# Editing a minibinder against an HTH arsR-type protein

The target is an HTH arsR-type domain-containing protein from unclassified Flavobacteriales.

Target sequence: MQEKSIKIASLLKSVAHPIRIKVIRLIFENESLSVSQIHTLLNIDQPVVSLHLGILKKHGVINSKKEGKNSYYYIVNRSIIQIIEIISNDYHVN

Starting binder: SEELLEAIREELEDFFEDNEDADLDEFKDALEDIAELAGLKFDAEEVVAEARRRGLSKSEAIELAMERFKKAMSQ

This is the structural model for those sequences.
Amino acid sequence: MQEKSIKIASLLKSVAHPIRIKVIRLIFENESLSVSQIHTLLNIDQPVVSLHLGILKKHGVINSKKEGKNSYYYIVNRSIIQIIEIISNDYHVN
Amino acid sequence: SEELLEAIREELEDFFEDNEDADLDEFKDALEDIAELAGLKFDAEEVVAEARRRGLSKSEAIELAMERFKKAMSQ
Repeated sequence: MQEKSIKIASLLKSVAHPIRIKVIRLIFENESLSVSQIHTLLNIDQPVVSLHLGILKKHGVINSKKEGKNSYYYIVNRSIIQIIEIISNDYHVN
Repeated sequence: SEELLEAIREELEDFFEDNEDADLDEFKDALEDIAELAGLKFDAEEVVAEARRRGLSKSEAIELAMERFKKAMSQ
């Protein structure tokens, strides 16, 4: 029980960043994206994008698949998308 | 860039927050992971050796690492 709470807290901390929230939503909307695509779409330097993707991957939010010379990232933790959506609706008029 | 440096600092601060009992070998591994993701050449062994020699606090070790990351970005 306590071990699970620590893991949940770590997971939530891994997504608690404006850039990481934007990245998660962008990947979800496009099914998968490479670092260079995210860099272009968000206008954020590639090393910064790569660091945030690494954090999300380390905590099991996203994973990657190599296709050609590029790695493409996709969502593997669907609960995170649901959490973001629920919180987003609380801040907006329906 | 300053945006990269800020992201690195935040990850280092989160590392110690998530790993209160981290030793210097775990810190070295974190530095190497960050450097690889950021595409930087970084001597994590040198940072750890200096932190050990000087008995640096976590905060001081982060500042040392940040100085070295900034240097790496200018090369």

Every structure and binding effect here is a computed estimate, plausible but not measured.

## 1. p.Glu11Met and p.Leu37Gln

Binder Glu11, in helix 1, rests on target Ile55 and forms a salt bridge with Lys58. Binder Leu37, in helix 2, covers target Leu51 and Gly54 and makes a backbone hydrogen bond to Ser50. Is this variant better, worse or tied?

It ties in predicted binding, so neither edit is kept. Met11 lies against Leu51 and Ile55, while Gln37 retains only Leu51. New nonpolar contact may offset the losses.

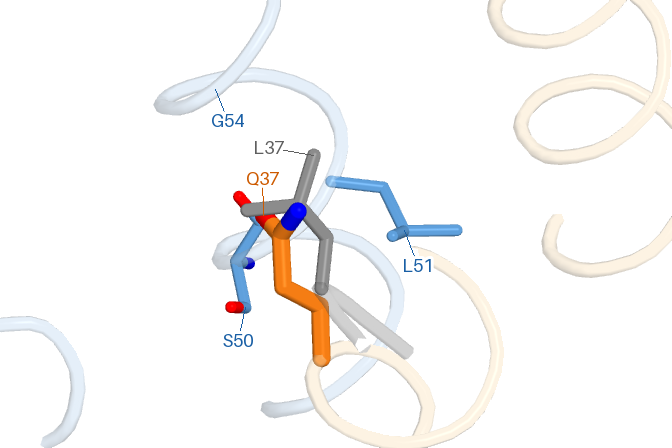
The p.Leu37Gln edit near target Ser50, Leu51 and Gly54, with the old side chain gray, the new one orange and target residues blue. Each close-up shows one of several predicted models, with close polar atoms joined by dashes; a bond that most other predictions lack is treated as absent in the text.

## 2. p.Leu4Gln

Binder Leu4, in helix 1, nestles against target Pro47 and Val48. True or false: glutamine here costs binding?

True, predicted binding falls sharply and the edit is dropped. The binder has no reliable placement, probably because a polar amide suits this nonpolar patch poorly.

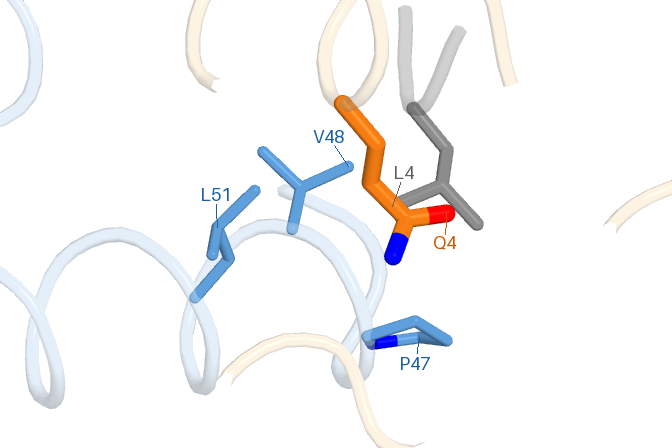
The p.Leu4Gln edit near target Pro47, Val48 and Leu51.

## 3. p.Glu10Gln

Binder Glu10, in helix 1, hydrogen-bonds to target His17. What happens if it becomes glutamine?

Predicted binding stays put, and Glu10 remains. Gln10 finds no lasting partner, while binder Asp14 settles against target Lys13. The His17 bond appears dispensable.

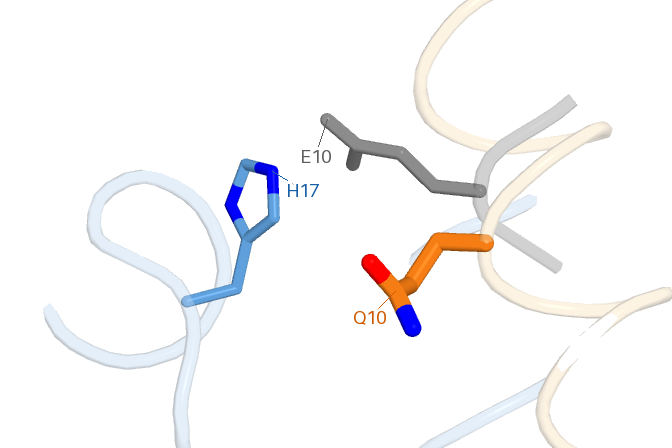
The p.Glu10Gln edit near target His17.

## 4. p.Glu3Gln and p.Glu20Pro

Binder Glu3, in helix 1, sits near the like-charged target Asp45, while loop residue Glu20 makes no consistent contact. Better, worse or a tie?

The prediction is a tie, and both edits are set aside. Gln3 rests on Asp45, and Pro20 still has no partner. Removing the repulsion ought to help, but contacts also reshuffle elsewhere, perhaps masking any benefit.

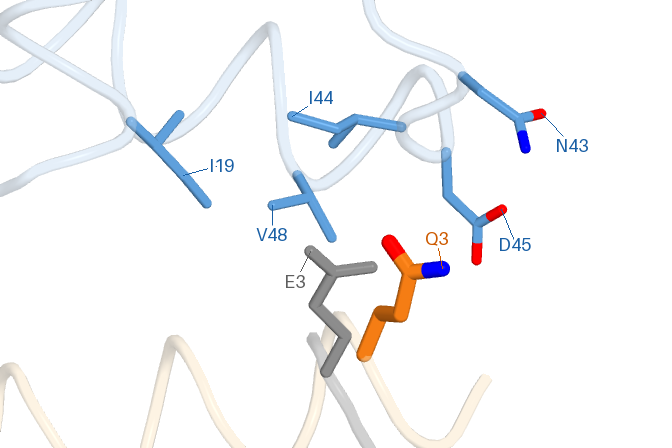
The p.Glu3Gln edit near target Ile44, Asp45 and Val48.

## 5. p.Leu4Glu and p.Glu17Met

Binder Leu4 covers target Pro47 and Val48, and Glu17, also in helix 1, pairs with target Lys13. True or false: these edits weaken binding?

True, the predicted loss is large and neither survives. No dependable pose emerges. Charge on the nonpolar patch is the likelier cause, given variant 2, though the edits are not separated.

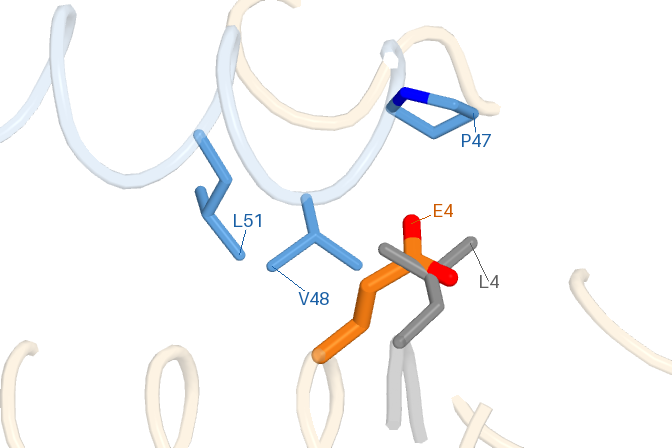
The p.Leu4Glu edit near target Pro47, Val48 and Leu51.

## 6. p.Ile8Arg

Binder Ile8, in helix 1, only grazes target Leu51. Suppose arginine replaces it: how does binding respond?

Predicted binding drops steeply, leaving no convincing pose, so Ile8 stays. So light a contact hardly explains this. Isoleucine may support the binder's own core, or arginine may fit badly beside Leu51.

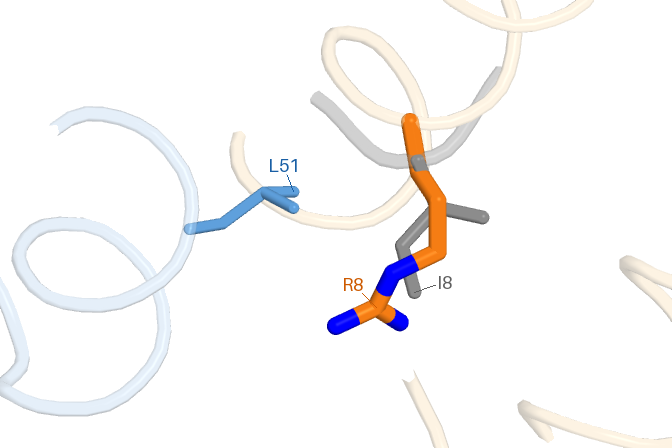
The p.Ile8Arg edit near target Leu51, with the variant overlaid on the earlier pose.

## 7. p.Asp18Glu

Binder Asp18, in helix 1, forms a salt bridge with target Lys13. Does a longer acid rate better, worse or level?

It rates level in predicted binding and is not adopted. Glu18 hydrogen-bonds to target Ser10 and His59 instead, seemingly an even exchange of polar contacts.

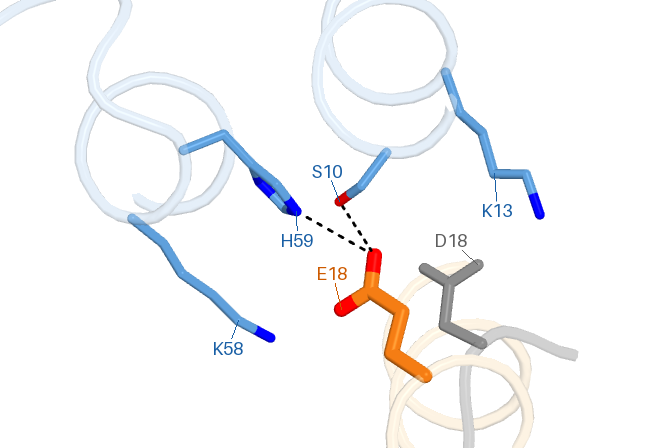
The p.Asp18Glu edit near target Ser10, Lys13 and His59.

## 8. p.Asp18Phe

True or false: replacing the same Lys13-bound aspartate with phenylalanine costs binding?

False, predicted binding improves, making this the best design so far. The pose shifts, and Phe18 lies along target Lys13 and makes a backbone hydrogen bond to it. Lysine's hydrocarbon stem may suit a ring, which neither acid offers.

Binder Glu11 and Asp33 also gain salt bridges to target Arg20 and Lys58, respectively. Binder Glu17 loses its bridge to Lys13, and Leu37 its bond to Ser50.

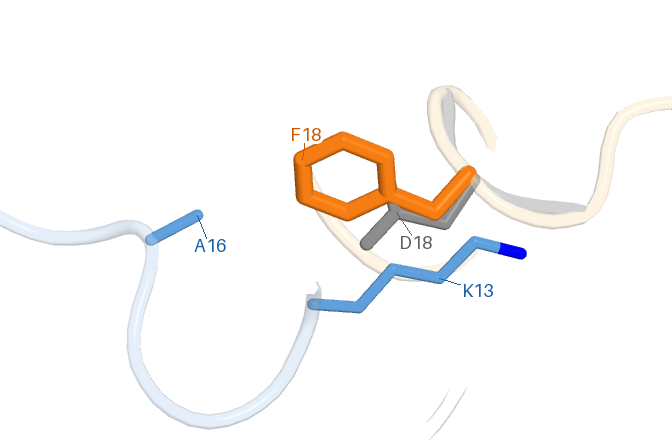
The p.Asp18Phe edit near target Lys13 and Ala16, with the old binder overlaid on the new pose.

## 9. p.Glu11Trp

Binder Glu11 now pairs with target Arg20 and leans on Ile55. What does tryptophan do to binding?

Predicted binding holds steady, and the edit is left behind. Trp11 spreads over target Leu51, Gly54, Ile55 and Lys58, but the pose moves and binder Phe18 loses its packing against Lys13. The gain and loss may cancel.

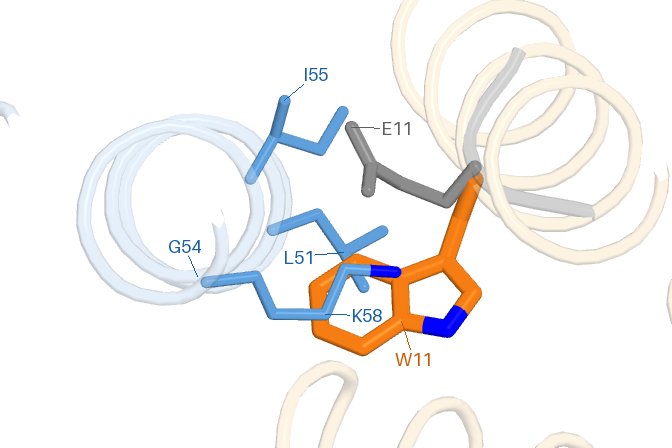
The p.Glu11Trp edit near target Leu51, Gly54, Ile55 and Lys58, with the old binder overlaid on the new pose.

## 10. p.Glu10Lys and p.Glu11Ser

Binder Glu10 bonds to target His17, and Glu11 contacts target Arg20 and Ile55. Is this variant stronger, weaker or tied?

It is predicted to be far weaker, with no trustworthy pose, and is discarded. Removing both acids and adding a positive charge near Arg20 plausibly causes repulsion, but neither edit can be blamed alone.

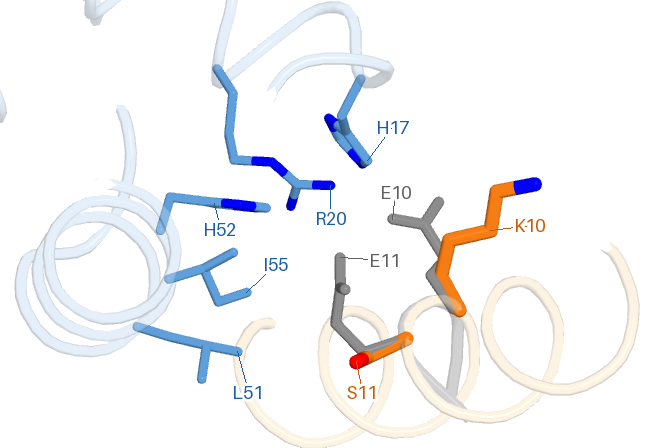
The p.Glu10Lys and p.Glu11Ser edits near target His17, Arg20 and Ile55, with the variant overlaid on the earlier pose.

## 11. p.Glu11Pro and p.Ala30His

Binder Glu11 touches target Arg20 and Ile55, while Ala30, in helix 2, has no regular partner. True or false: this pair sacrifices binding?

False, predicted binding rises and both edits enter the best design so far. Pro11 keeps the Ile55 contact, and His30 hydrogen-bonds to target Lys58, which loses its bridge to binder Asp33. Binder Glu10 takes over Arg20, and Asp14 pairs with target Lys13. Proline often strains a helix, but the rearranged charges may compensate. Credit belongs to the pair.

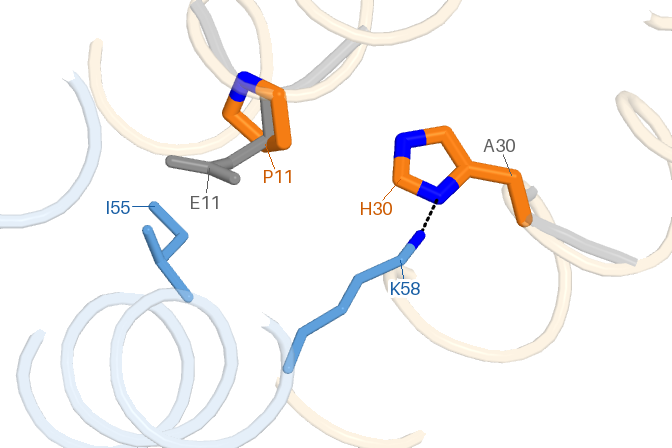
The p.Glu11Pro and p.Ala30His edits near target Ile55 and Lys58, with the old binder overlaid on the new pose.

## 12. p.Glu10Ser

Binder Glu10 now forms the salt bridge with target Arg20. What follows if it becomes serine?

Predicted binding decreases, so Glu10 is retained. Ser10 makes no stable contact. This charge was expendable in variant 3, but probably matters now that position 11 cannot supply an acid for Arg20.

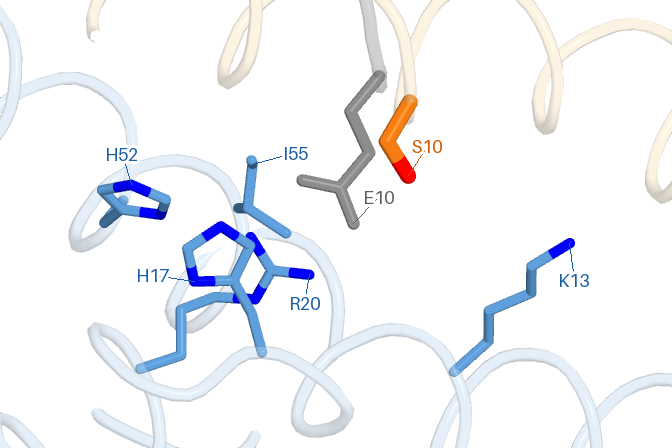
The p.Glu10Ser edit near target Lys13, His17 and Arg20.

## 13. p.Glu3Ala and p.Ile34Glu

Binder Glu3 lies near target Asp45 and against Val48, while Ile34, in helix 2, just brushes target Leu51. Better, worse or even?

The prediction is much worse, with no credible pose, and both edits are rejected. An acid beside Leu51 may be costly, although trimming Glu3 could contribute.

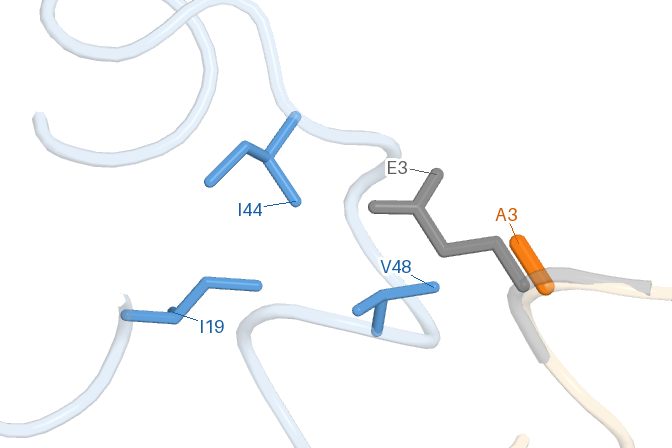
The p.Glu3Ala edit near target Ile19, Ile44 and Val48, with the variant overlaid on the earlier pose.

## 14. p.Pro11Val and p.Leu37Met

Binder Pro11 meets target Ile55, and Leu37 sits over target Ser50, Leu51 and Gly54. True or false: these replacements reduce binding?

True, predicted binding declines and neither is carried forward. Val11 still meets Ile55, and Met37 covers Leu51 and Gly54 with a backbone bond to Ser50. Such similar contacts leave the decline unexplained.

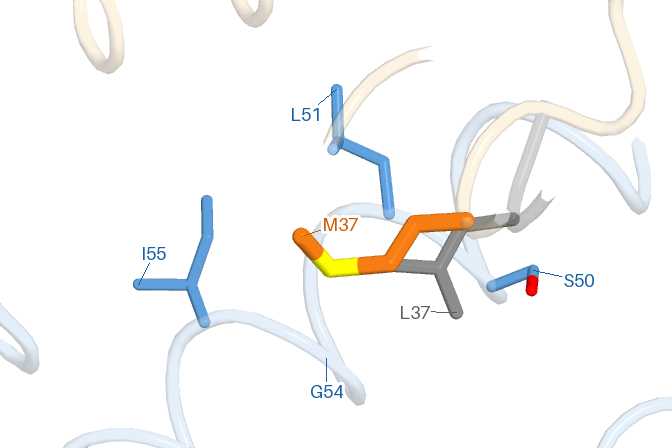
The p.Leu37Met edit near target Ser50, Leu51 and Gly54.

## 15. p.Leu37Tyr

Suppose tyrosine replaces binder Leu37 over target Ser50, Leu51 and Gly54. Which way does binding go?

Predicted binding increases, and Tyr37 joins the best design so far. It covers Leu51 and Gly54 and makes a backbone bond to Ser50. A broad ring may fit the space left by glycine's missing side chain. Binder Ile34 also closes on Leu51, while Glu10 and Asp33 gain bridges to target Lys13 and Lys58, respectively.

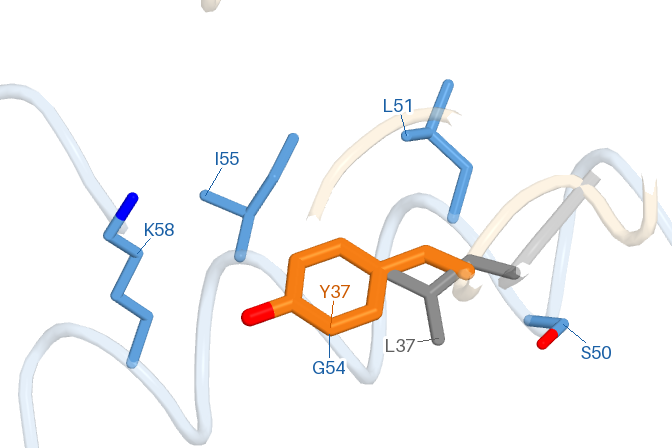
The p.Leu37Tyr edit near target Ser50, Leu51 and Gly54.

## 16. p.Tyr37His

Binder Tyr37 bonds to target Ser50 and spans Leu51 and Gly54. Is histidine better, worse or equivalent?

It is worse in predicted binding, so tyrosine stays. His37 keeps those contacts and adds hydrogen bonds to Ser50, but binder Asp33 loses target Lys58. Extra polar bonds apparently do not make up for a smaller, less hydrophobic ring.

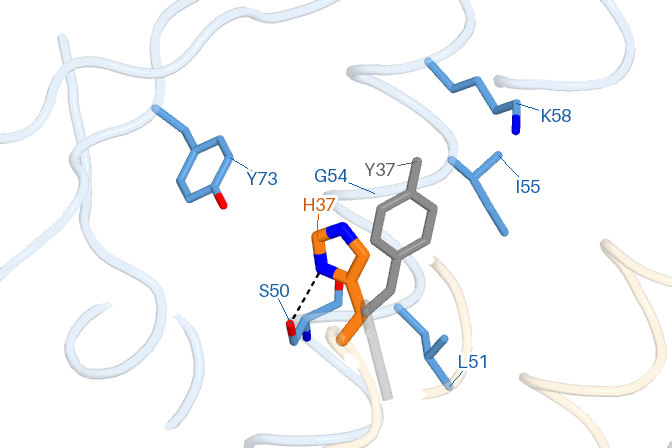
The p.Tyr37His edit near target Ser50, Leu51 and Gly54.

## 17. p.Tyr37Asn

True or false: asparagine in place of binder Tyr37, over the same three target residues, gives up binding?

True, predicted binding weakens and the edit is not kept. Asn37 retains the Ser50 backbone bond and touches Leu51 but misses Gly54, and binder Ile34 leaves Leu51. The small amide probably covers too little surface.

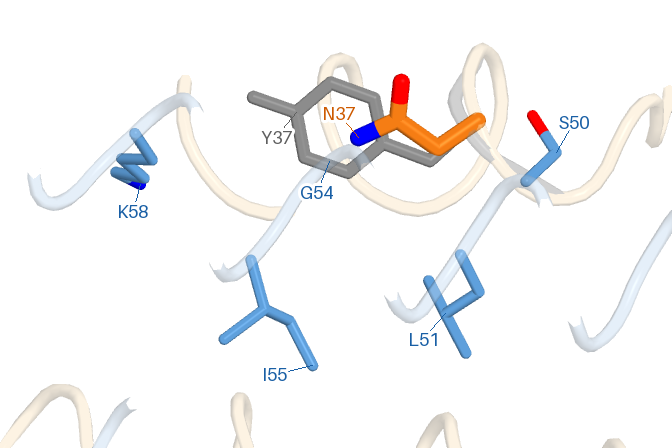
The p.Tyr37Asn edit near target Ser50, Leu51 and Gly54.

## What this target wants

The overall best is variant 15, carrying p.Glu11Pro, p.Asp18Phe, p.Ala30His and p.Leu37Tyr. It is predicted to bind far better than the starting design, with a confidently modelled interface.

Final binder: SEELLEAIREPLEDFFEFNEDADLDEFKDHLEDIAEYAGLKFDAEEVVAEARRRGLSKSEAIELAMERFKKAMSQ

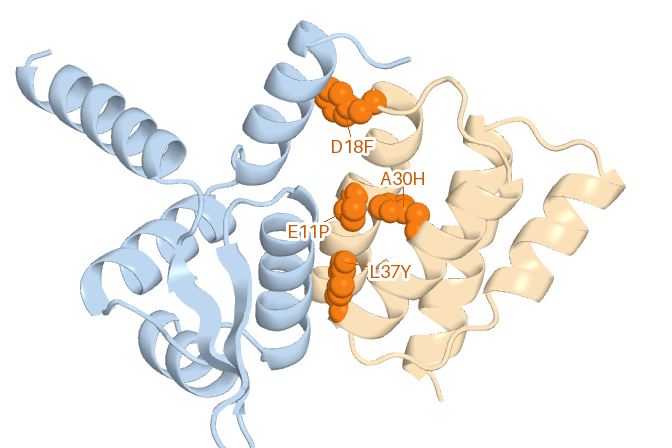
The final complex, with the target pale blue, the binder pale orange and side chains that differ from the start as orange spheres.

The predictions favor nonpolar cover along one target helix: binder Leu4 on Pro47 and Val48, Pro11 on Ile55, Ile34 on Leu51, and Tyr37 across Leu51 and Gly54. They also favor an aromatic ring at binder position 18, where phenylalanine finally rests on target Ala9, Ser10 and Lys13.

Around these contacts, the target's positive charges take acidic or polar partners. Binder Glu10 pairs with Arg20 and Lys13, Asp14 with Lys13, and His30 and Asp33 with Lys58. Pro11 and His30 are supported only as a pair.

The predictions argue against polar residues at binder position 4, arginine at 8, smaller polar replacements for Tyr37, and leaving target Arg20 without an acid once it has one. Charge at binder position 34 is suspect, though never tested alone. Added contacts count only if the rest of the interface holds.